Biochemist: What surface of the target does this minibinder cover?

Structural biologist: A patch of loops, with a short stretch of helix, on a dinitrogenase iron-molybdenum cofactor biosynthesis protein from Desulfovibrionaceae. All the structures and binding outcomes we discuss are computed, not measured.

Biochemist: Here is the target: MQQRILIPILDNEIAPRFDLATDVLIISLVWVDGKIVDREDKVVVLDHPSPEAVCRLVIVHTVNTVICGGIEGEYYDFLVWKGAEVIDDVVGSTADAMSVLLAGELESGMILQRGDSW

And the 92-residue starting binder, our first parent sequence: ENIEVKIFKKIFKVVIKILKSKGVSAKIIKYLEANSKFGEEKLKKLSPKKAEELLKEFKESLDKAGGNPEKIIKVLIKFFRKLLRIPPKRKR

Co-folded model of the target and the binder:
Amino acid sequence: MQQRILIPILDNEIAPRFDLATDVLIISLVWVDGKIVDREDKVVVLDHPSPEAVCRLVIVHTVNTVICGGIEGEYYDFLVWKGAEVIDDVVGSTADAMSVLLAGELESGMILQRGDSW
Amino acid sequence: ENIEVKIFKKIFKVVIKILKSKGVSAKIIKYLEANSKFGEEKLKKLSPKKAEELLKEFKESLDKAGGNPEKIIKVLIKFFRKLLRIPPKRKR
């Protein structure tokens, strides 16, 4: 079973705005018997900010989950309409976001700090 | 520039100074600043009555947060989400 997560990024962090990002991280996970057995990370670089292009990447790569910063309602509604889960207004590193997502705990509006302090 | 946007900008500037003085990380500040510009544009498009209601609620929530940076940040995120209106909606 494959799971694909898309994250607009800036300097290895979740981009503050979905609509202003130029680097898009796509993480592909392979699940066997409830365990991740493979992971591939890919970064797509856009020539300029284009939320429309990011939305196309969600479609083309059959993305299940979008993790992002702030997102305009029209793009949010489009992605949800296409069957993706959108977890928005997340602040933190992509590594922290993935750890919390895989633990089943990632929610919109989360500020991800290292787990030892605020 | 309408009065609600002007008030929001003034409050936000003060709040950012407070968060910085409390040691809030640059990545959180960057997130808040990027989203505040979007929030200004959305406030401009609201009726004066609706903008005033949202701003009043925002100011009350900030008062309750006091000087606690964690609470202040959560108030700001909640305000931006309410302003962006991220519900499951039909395509426009």

Is the binder's Pro87Ala variant worth synthesizing for tighter binding?

Structural biologist: Probably not; predicted binding looks unchanged. Alanine should loosen this loop, but neither version has a reliable placement on the target, so there are no contacts to compare.

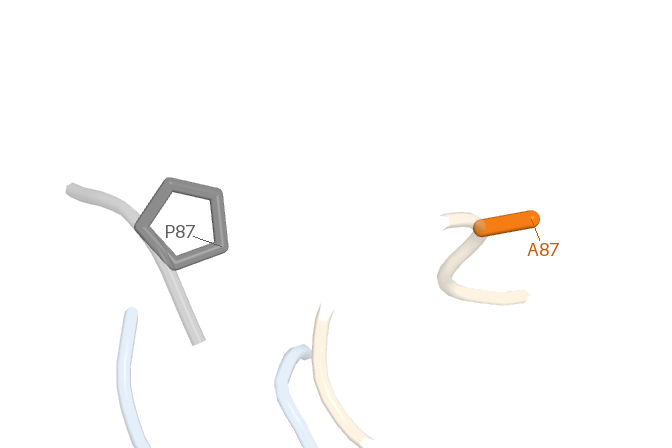
Pro87Ala, with the old binder laid onto the new pose, the old side chain gray and the new orange; target residues, otherwise blue, are too distant to appear. Dashes in these pictures mark polar contacts in a single prediction; the text goes by what most predictions agree on, which may be fewer bonds.

Biochemist: Do Tyr31Leu and Glu70Lys make the binder stickier?

Structural biologist: No, it is predicted to be less sticky. Helix 2 loses an aromatic ring and a charge reverses in helix 4. With the placement still uncertain, I cannot blame either substitution.

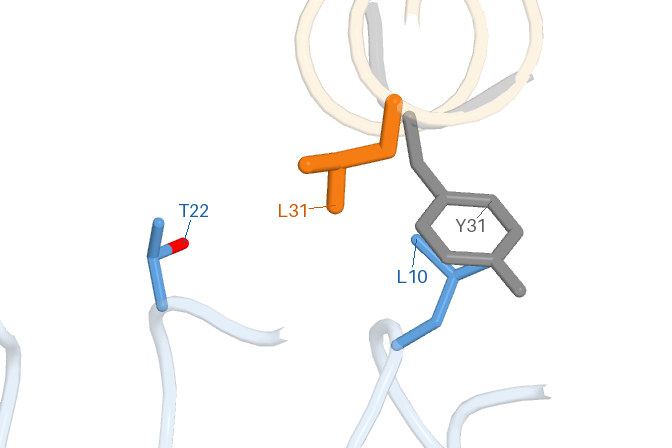
Tyr31Leu, with the old binder laid onto the new pose, beside target Leu10 and Thr22.

Biochemist: Does Phe38His retain, exceed or fall short of the parent sequence's binding?

Structural biologist: It retains it, by prediction. This puts a smaller, more polar ring on helix 2, but no dependable docking emerges, and Phe38 stays.

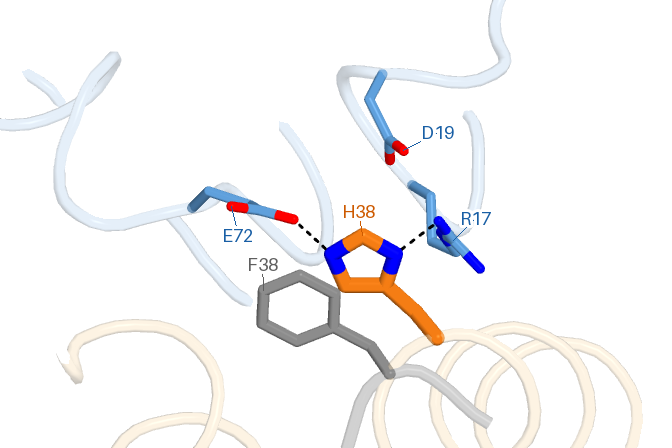
Phe38His with target Arg17, Asp19 and Glu72.

Biochemist: Does Ile28Met disrupt association with the target?

Structural biologist: Yes, computed association is weaker. A branched side chain in helix 2 becomes longer and more flexible, though there are no trustworthy contacts to explain the loss.

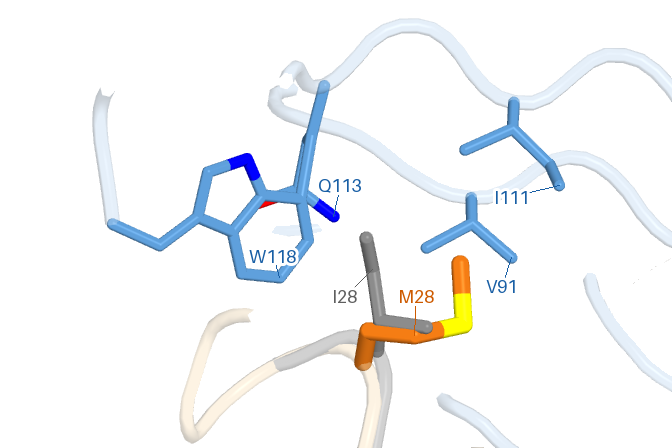
Ile28Met with target Val91, Ile111, Gln113 and Trp118.

Biochemist: Is Pro87Ala combined with Lys89Arg worth making?

Structural biologist: Probably not; modelled binding is about the same. The loop keeps its positive charge at position 89, and the docking remains unresolved. The starting design is still the parent sequence.

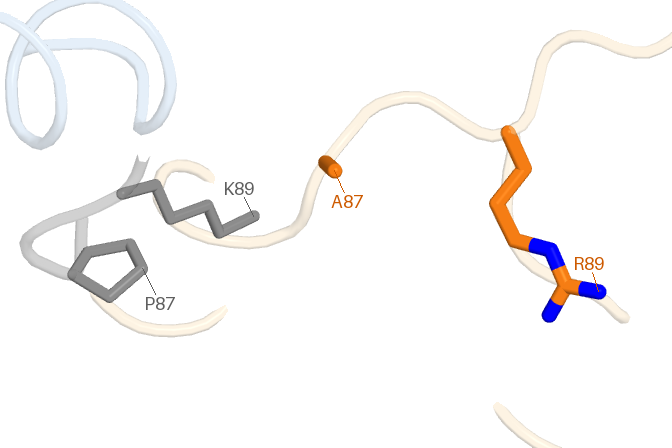
Pro87Ala and Lys89Arg, with the old binder laid onto the new pose and no target residue near enough to draw.

Biochemist: Does Ile86Lys make it stickier?

Structural biologist: Yes, stickier in the prediction, and this becomes the parent sequence. The binder now takes a definite position on the target. Lys86, in a loop, has no persistent partner in this model, so its contacts don't explain the gain. Possibly a positive charge suits the acidic patch at target Asp88 and Asp89 better than a hydrocarbon does.

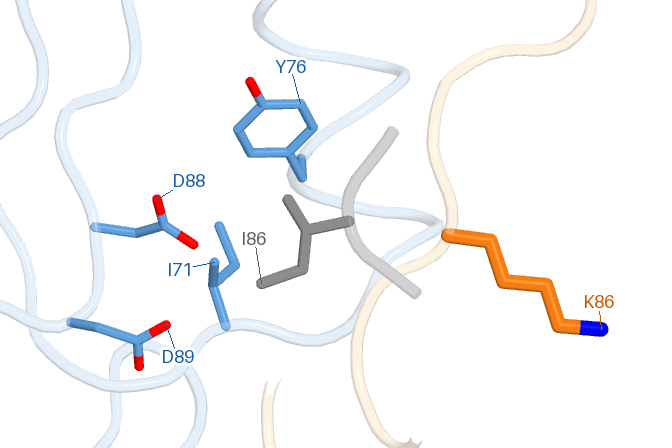
Ile86Lys with target Ile71, Tyr76, Asp88 and Asp89.

Biochemist: How does Tyr31His with Leu84Val measure up to that parent sequence?

Structural biologist: Its predicted binding falls short, and the placement becomes uncertain again. Binder Tyr31 lies against target Pro16, Gly69, Asp89 and Val91, hydrogen-bonding to the aspartate. Binder Leu84, in helix 4, shares a backbone hydrogen bond with target Gly73. Valine is less comfortable in helices and might disturb that bond, but either substitution could be responsible.

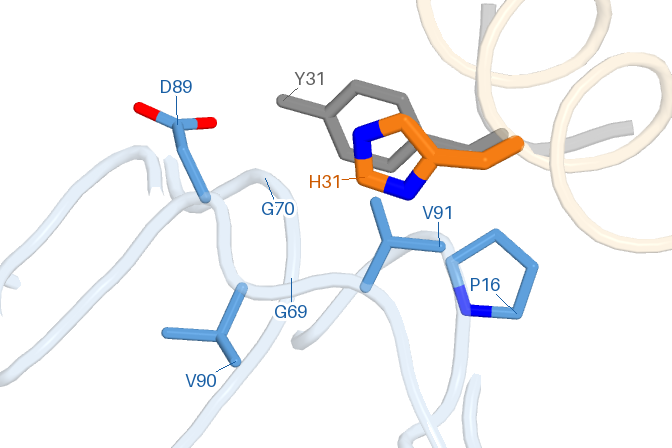
Tyr31His with target Pro16, Gly69, Asp89 and Val91.

Biochemist: Does Arg81Tyr disrupt association?

Structural biologist: Yes, severely, according to the prediction. From helix 4, binder Arg81 forms salt bridges with target Asp88 and Asp89. With tyrosine, no reliable docking remains, probably because a neutral ring cannot complement two neighbouring negative charges.

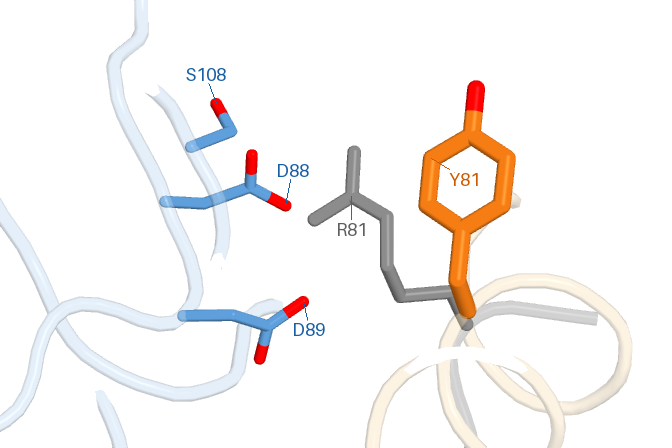
Arg81Tyr, laid onto the earlier design's pose, with target Asp88, Asp89 and Ser108.

Biochemist: Is the variant with Ile28Val and Glu70Lys worth synthesizing?

Structural biologist: Yes, likely; predicted binding improves, and both carry forward. Binder Ile28 rests on target Ile111 and Trp118, whereas the smaller valine only grazes target Val91 and Ile111. Position 70 lies against target Trp118 before and after. Lysine may suit that electron-rich ring better than glutamate, but Glu70Lys also appears in the unfavorable pair with Tyr31Leu, so I cannot credit it alone.

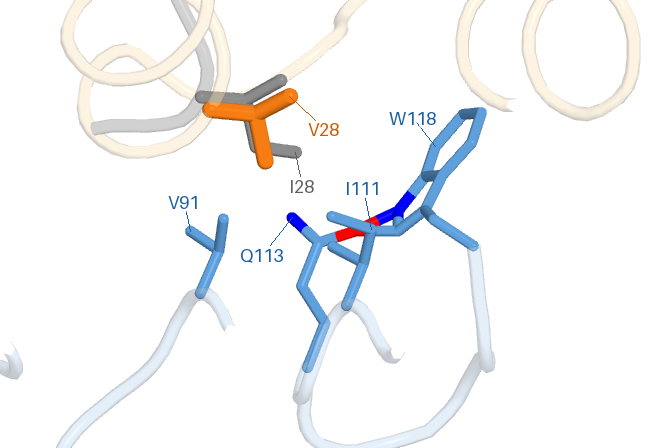
Ile28Val with target Val91, Ile111, Gln113 and Trp118.

Biochemist: Is the binder stickier with Lys37Glu?

Structural biologist: Yes, it is expected to be, and Glu37 joins the parent sequence. Lysine at this helix 2 site has no lasting contact, while glutamate just brushes target Arg17, so attraction may be replacing repulsion. Binder Lys27, Ala34 and Phe38 also gain contacts with target Glu13, Arg17 and Glu72, respectively. In exchange, binder Asn35 loses its hydrogen bond to target Arg17, and Phe38 leaves target Leu20.

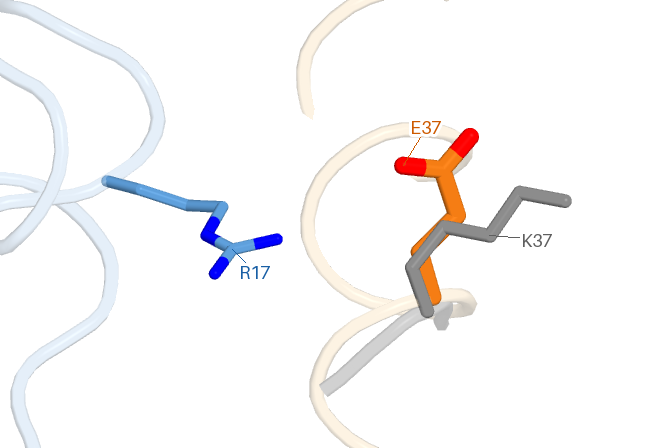
Lys37Glu with target Arg17.

Biochemist: Does Ser25Pro with Ser47Pro match, exceed or trail the parent sequence?

Structural biologist: It exceeds it in computed binding, and both loop substitutions are kept. Binder Ser25 only skims target Gln113 and Trp118, while proline settles against the tryptophan. Position 47 has no regular partner either way. Binder Lys27 and Arg81 lose some packing with target Glu13 and Asp89, respectively. Ring-to-ring contact at 25 could be the benefit, as could stiffening of either loop.

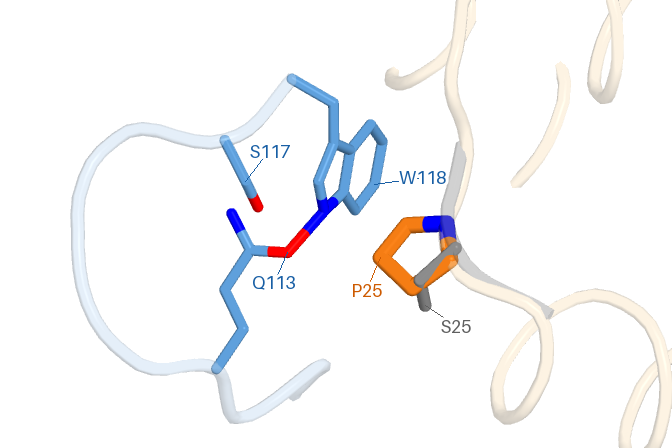
Ser25Pro with target Gln113, Ser117 and Trp118.

Biochemist: Do Tyr31His and Phe38Gly together disrupt association?

Structural biologist: No, predicted association is promoted, giving a new parent sequence. Binder His31 keeps target Gly69 and Val91 but gives up Pro16 and Asp89. Binder Phe38 covers target Arg17, Asp19 and Glu72, whereas glycine scarcely reaches the arginine. Elsewhere, binder Pro87 gains target Tyr76.

The lost contacts don't readily explain a gain, though removing a bulky ring from charged surroundings might let the binder settle differently. His31 now features in both a loss and a gain, so its own effect is unknown.

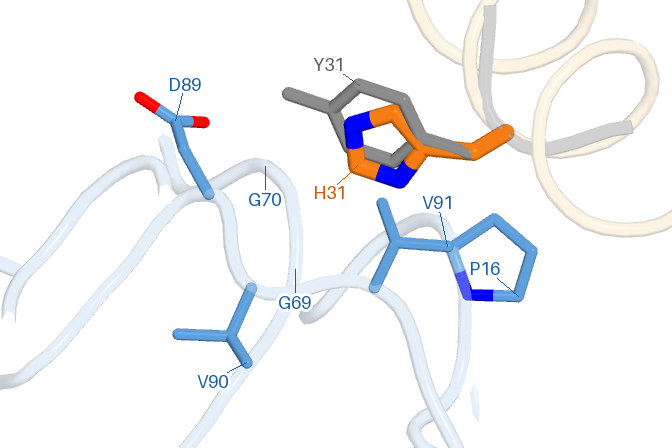
Tyr31His with target Pro16, Gly69, Asp89 and Val91.

Biochemist: Would Arg81His be worth making?

Structural biologist: No, it is predicted to bind far worse. The salt bridges to target Asp88 and Asp89 give way to a hydrogen bond with Asp89. Histidine is shorter and mostly neutral, which probably explains it. Packing also shifts, with gains at binder Ile77, Leu84 and Arg85 and losses at Lys27 and Val28.

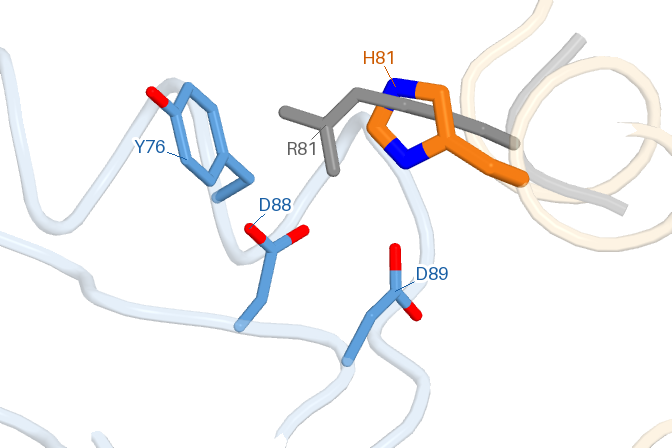
Arg81His with target Tyr76, Asp88 and Asp89.

Biochemist: Does Ile73Val add stickiness?

Structural biologist: No, it is modelled as about equally sticky, so Ile73 stays. Both side chains reach from helix 4 to target Ile111 and Trp118, suggesting that the extra carbon is dispensable. Binder Arg85 picks up target Tyr76 and Asp88, while binder Lys86 loses packing against target Ile71 and Tyr76.

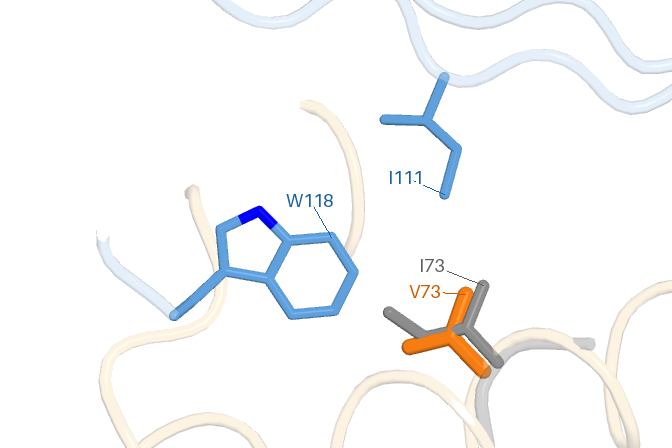
Ile73Val with target Ile111 and Trp118.

Biochemist: Where does Glu41Asp stand against the parent sequence?

Structural biologist: It retains the predicted binding and is not adopted. Neither acid at this helix 2 position consistently touches the target, so shortening it plausibly matters little, although binder Lys27 slips off target Gln113.

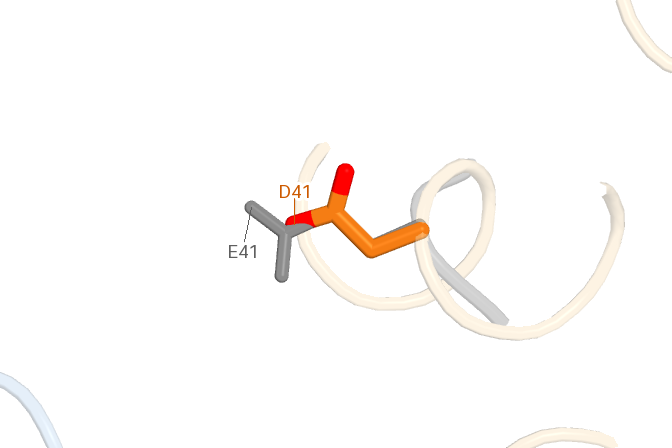
Glu41Asp, with no target residue near enough to draw.

Biochemist: Do Val24Ile and Lys89Ser disrupt association?

Structural biologist: No, computed association is essentially unaffected, and the parent sequence stands. Either hydrophobic residue at loop position 24 meets target Trp118. Serine gives up the packing and hydrogen bond between binder Lys89 and target Ser108, while binder Lys27 and Pro69 lose target Gln113 and Trp118, respectively. Those contacts may be minor, or isoleucine may compensate.

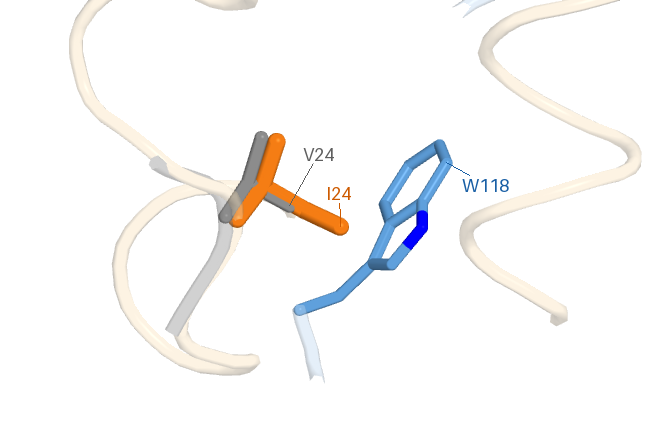
Val24Ile with target Trp118.

Biochemist: Is His31Ile with Lys89Tyr a candidate for synthesis?

Structural biologist: No, expected binding is far worse. Binder His31 lies on target Gly69 and Val91, and binder Lys89 bonds to the backbone of target Ser108, but the variant cannot be placed with confidence. The apparent tolerance for serine at 89 points toward branched isoleucine fitting poorly at 31, yet a bulky tyrosine could cause its own trouble.

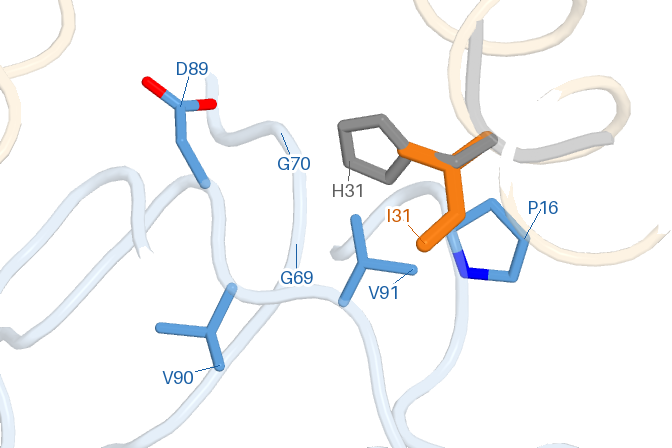
His31Ile, laid onto the earlier design's pose, with target Pro16, Gly69, Asp89 and Val91.

Biochemist: Do Lys70Met and Arg81Gln make the binder stickier?

Structural biologist: No, much less sticky by prediction. Methionine preserves the contact with target Trp118, but glutamine replaces the salt bridges to target Asp88 and Asp89 with a hydrogen bond to Asp89. Binder Arg85 gains target Tyr76 and Asp88 without rescuing the variant, and binder Lys86 loses packing with target Ile71 and Tyr76. The lost charge at 81 is my suspect, given the other substitutions there, though Met70 may contribute.

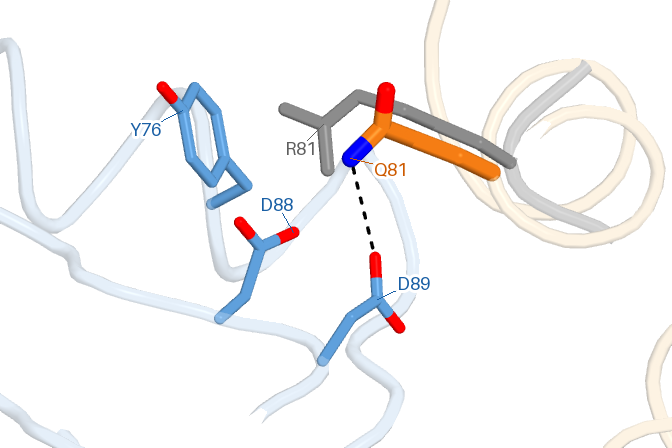
Arg81Gln with target Tyr76, Asp88 and Asp89.

Biochemist: Which design comes out best overall?

Structural biologist: The one carrying Ser25Pro, Ile28Val, Tyr31His, Lys37Glu, Phe38Gly, Ser47Pro, Glu70Lys and Ile86Lys. Its predicted binding is far better than the starting design's, and its interface is modelled with confidence.

Its sequence is: ENIEVKIFKKIFKVVIKILKSKGVPAKVIKHLEANSEGGEEKLKKLPPKKAEELLKEFKESLDKAGGNPKKIIKVLIKFFRKLLRKPPKRKR

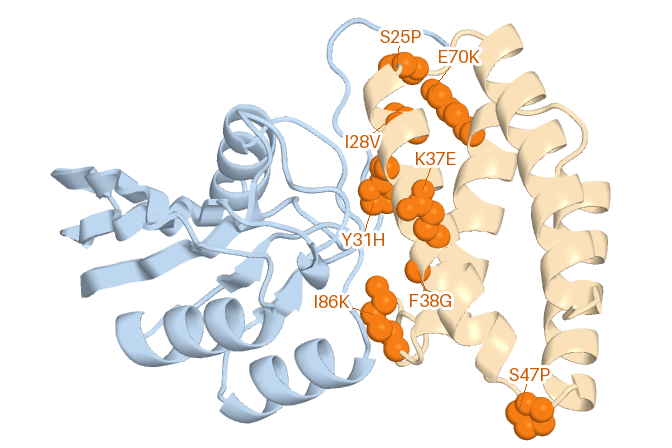
The whole final complex, with the target pale blue, the binder pale orange and side chains that differ from the start as orange spheres.

Biochemist: So what does this target want from a binder?

Structural biologist: The predictions favor long, positive side chains facing target Asp88 and Asp89. In the final model, binder Arg81 and Lys86 both form salt bridges to that pair, and Lys86 also contacts target Ile71 and Tyr76.

They also favor nonpolar cover for target Trp118 and Ile111, supplied by binder Val24, Pro25, Val28, Pro69, Ile73 and the long side chain of Lys70. Along helix 2, a flat ring at 31 sits against target Gly69 and Val91, and glutamate is preferred to lysine at 37, near target Arg17. Binder Lys27 and Lys42 pair with target Glu13 and Glu72, and binder Leu84 bonds to the backbone of target Gly73, although no variant isolates those interactions.

The clearest thing to avoid is a neutral replacement for binder Arg81. The predictions also disfavor methionine at 28 and, less certainly because they come in paired substitutions, leucine or isoleucine at 31, valine at 84 and tyrosine at 89.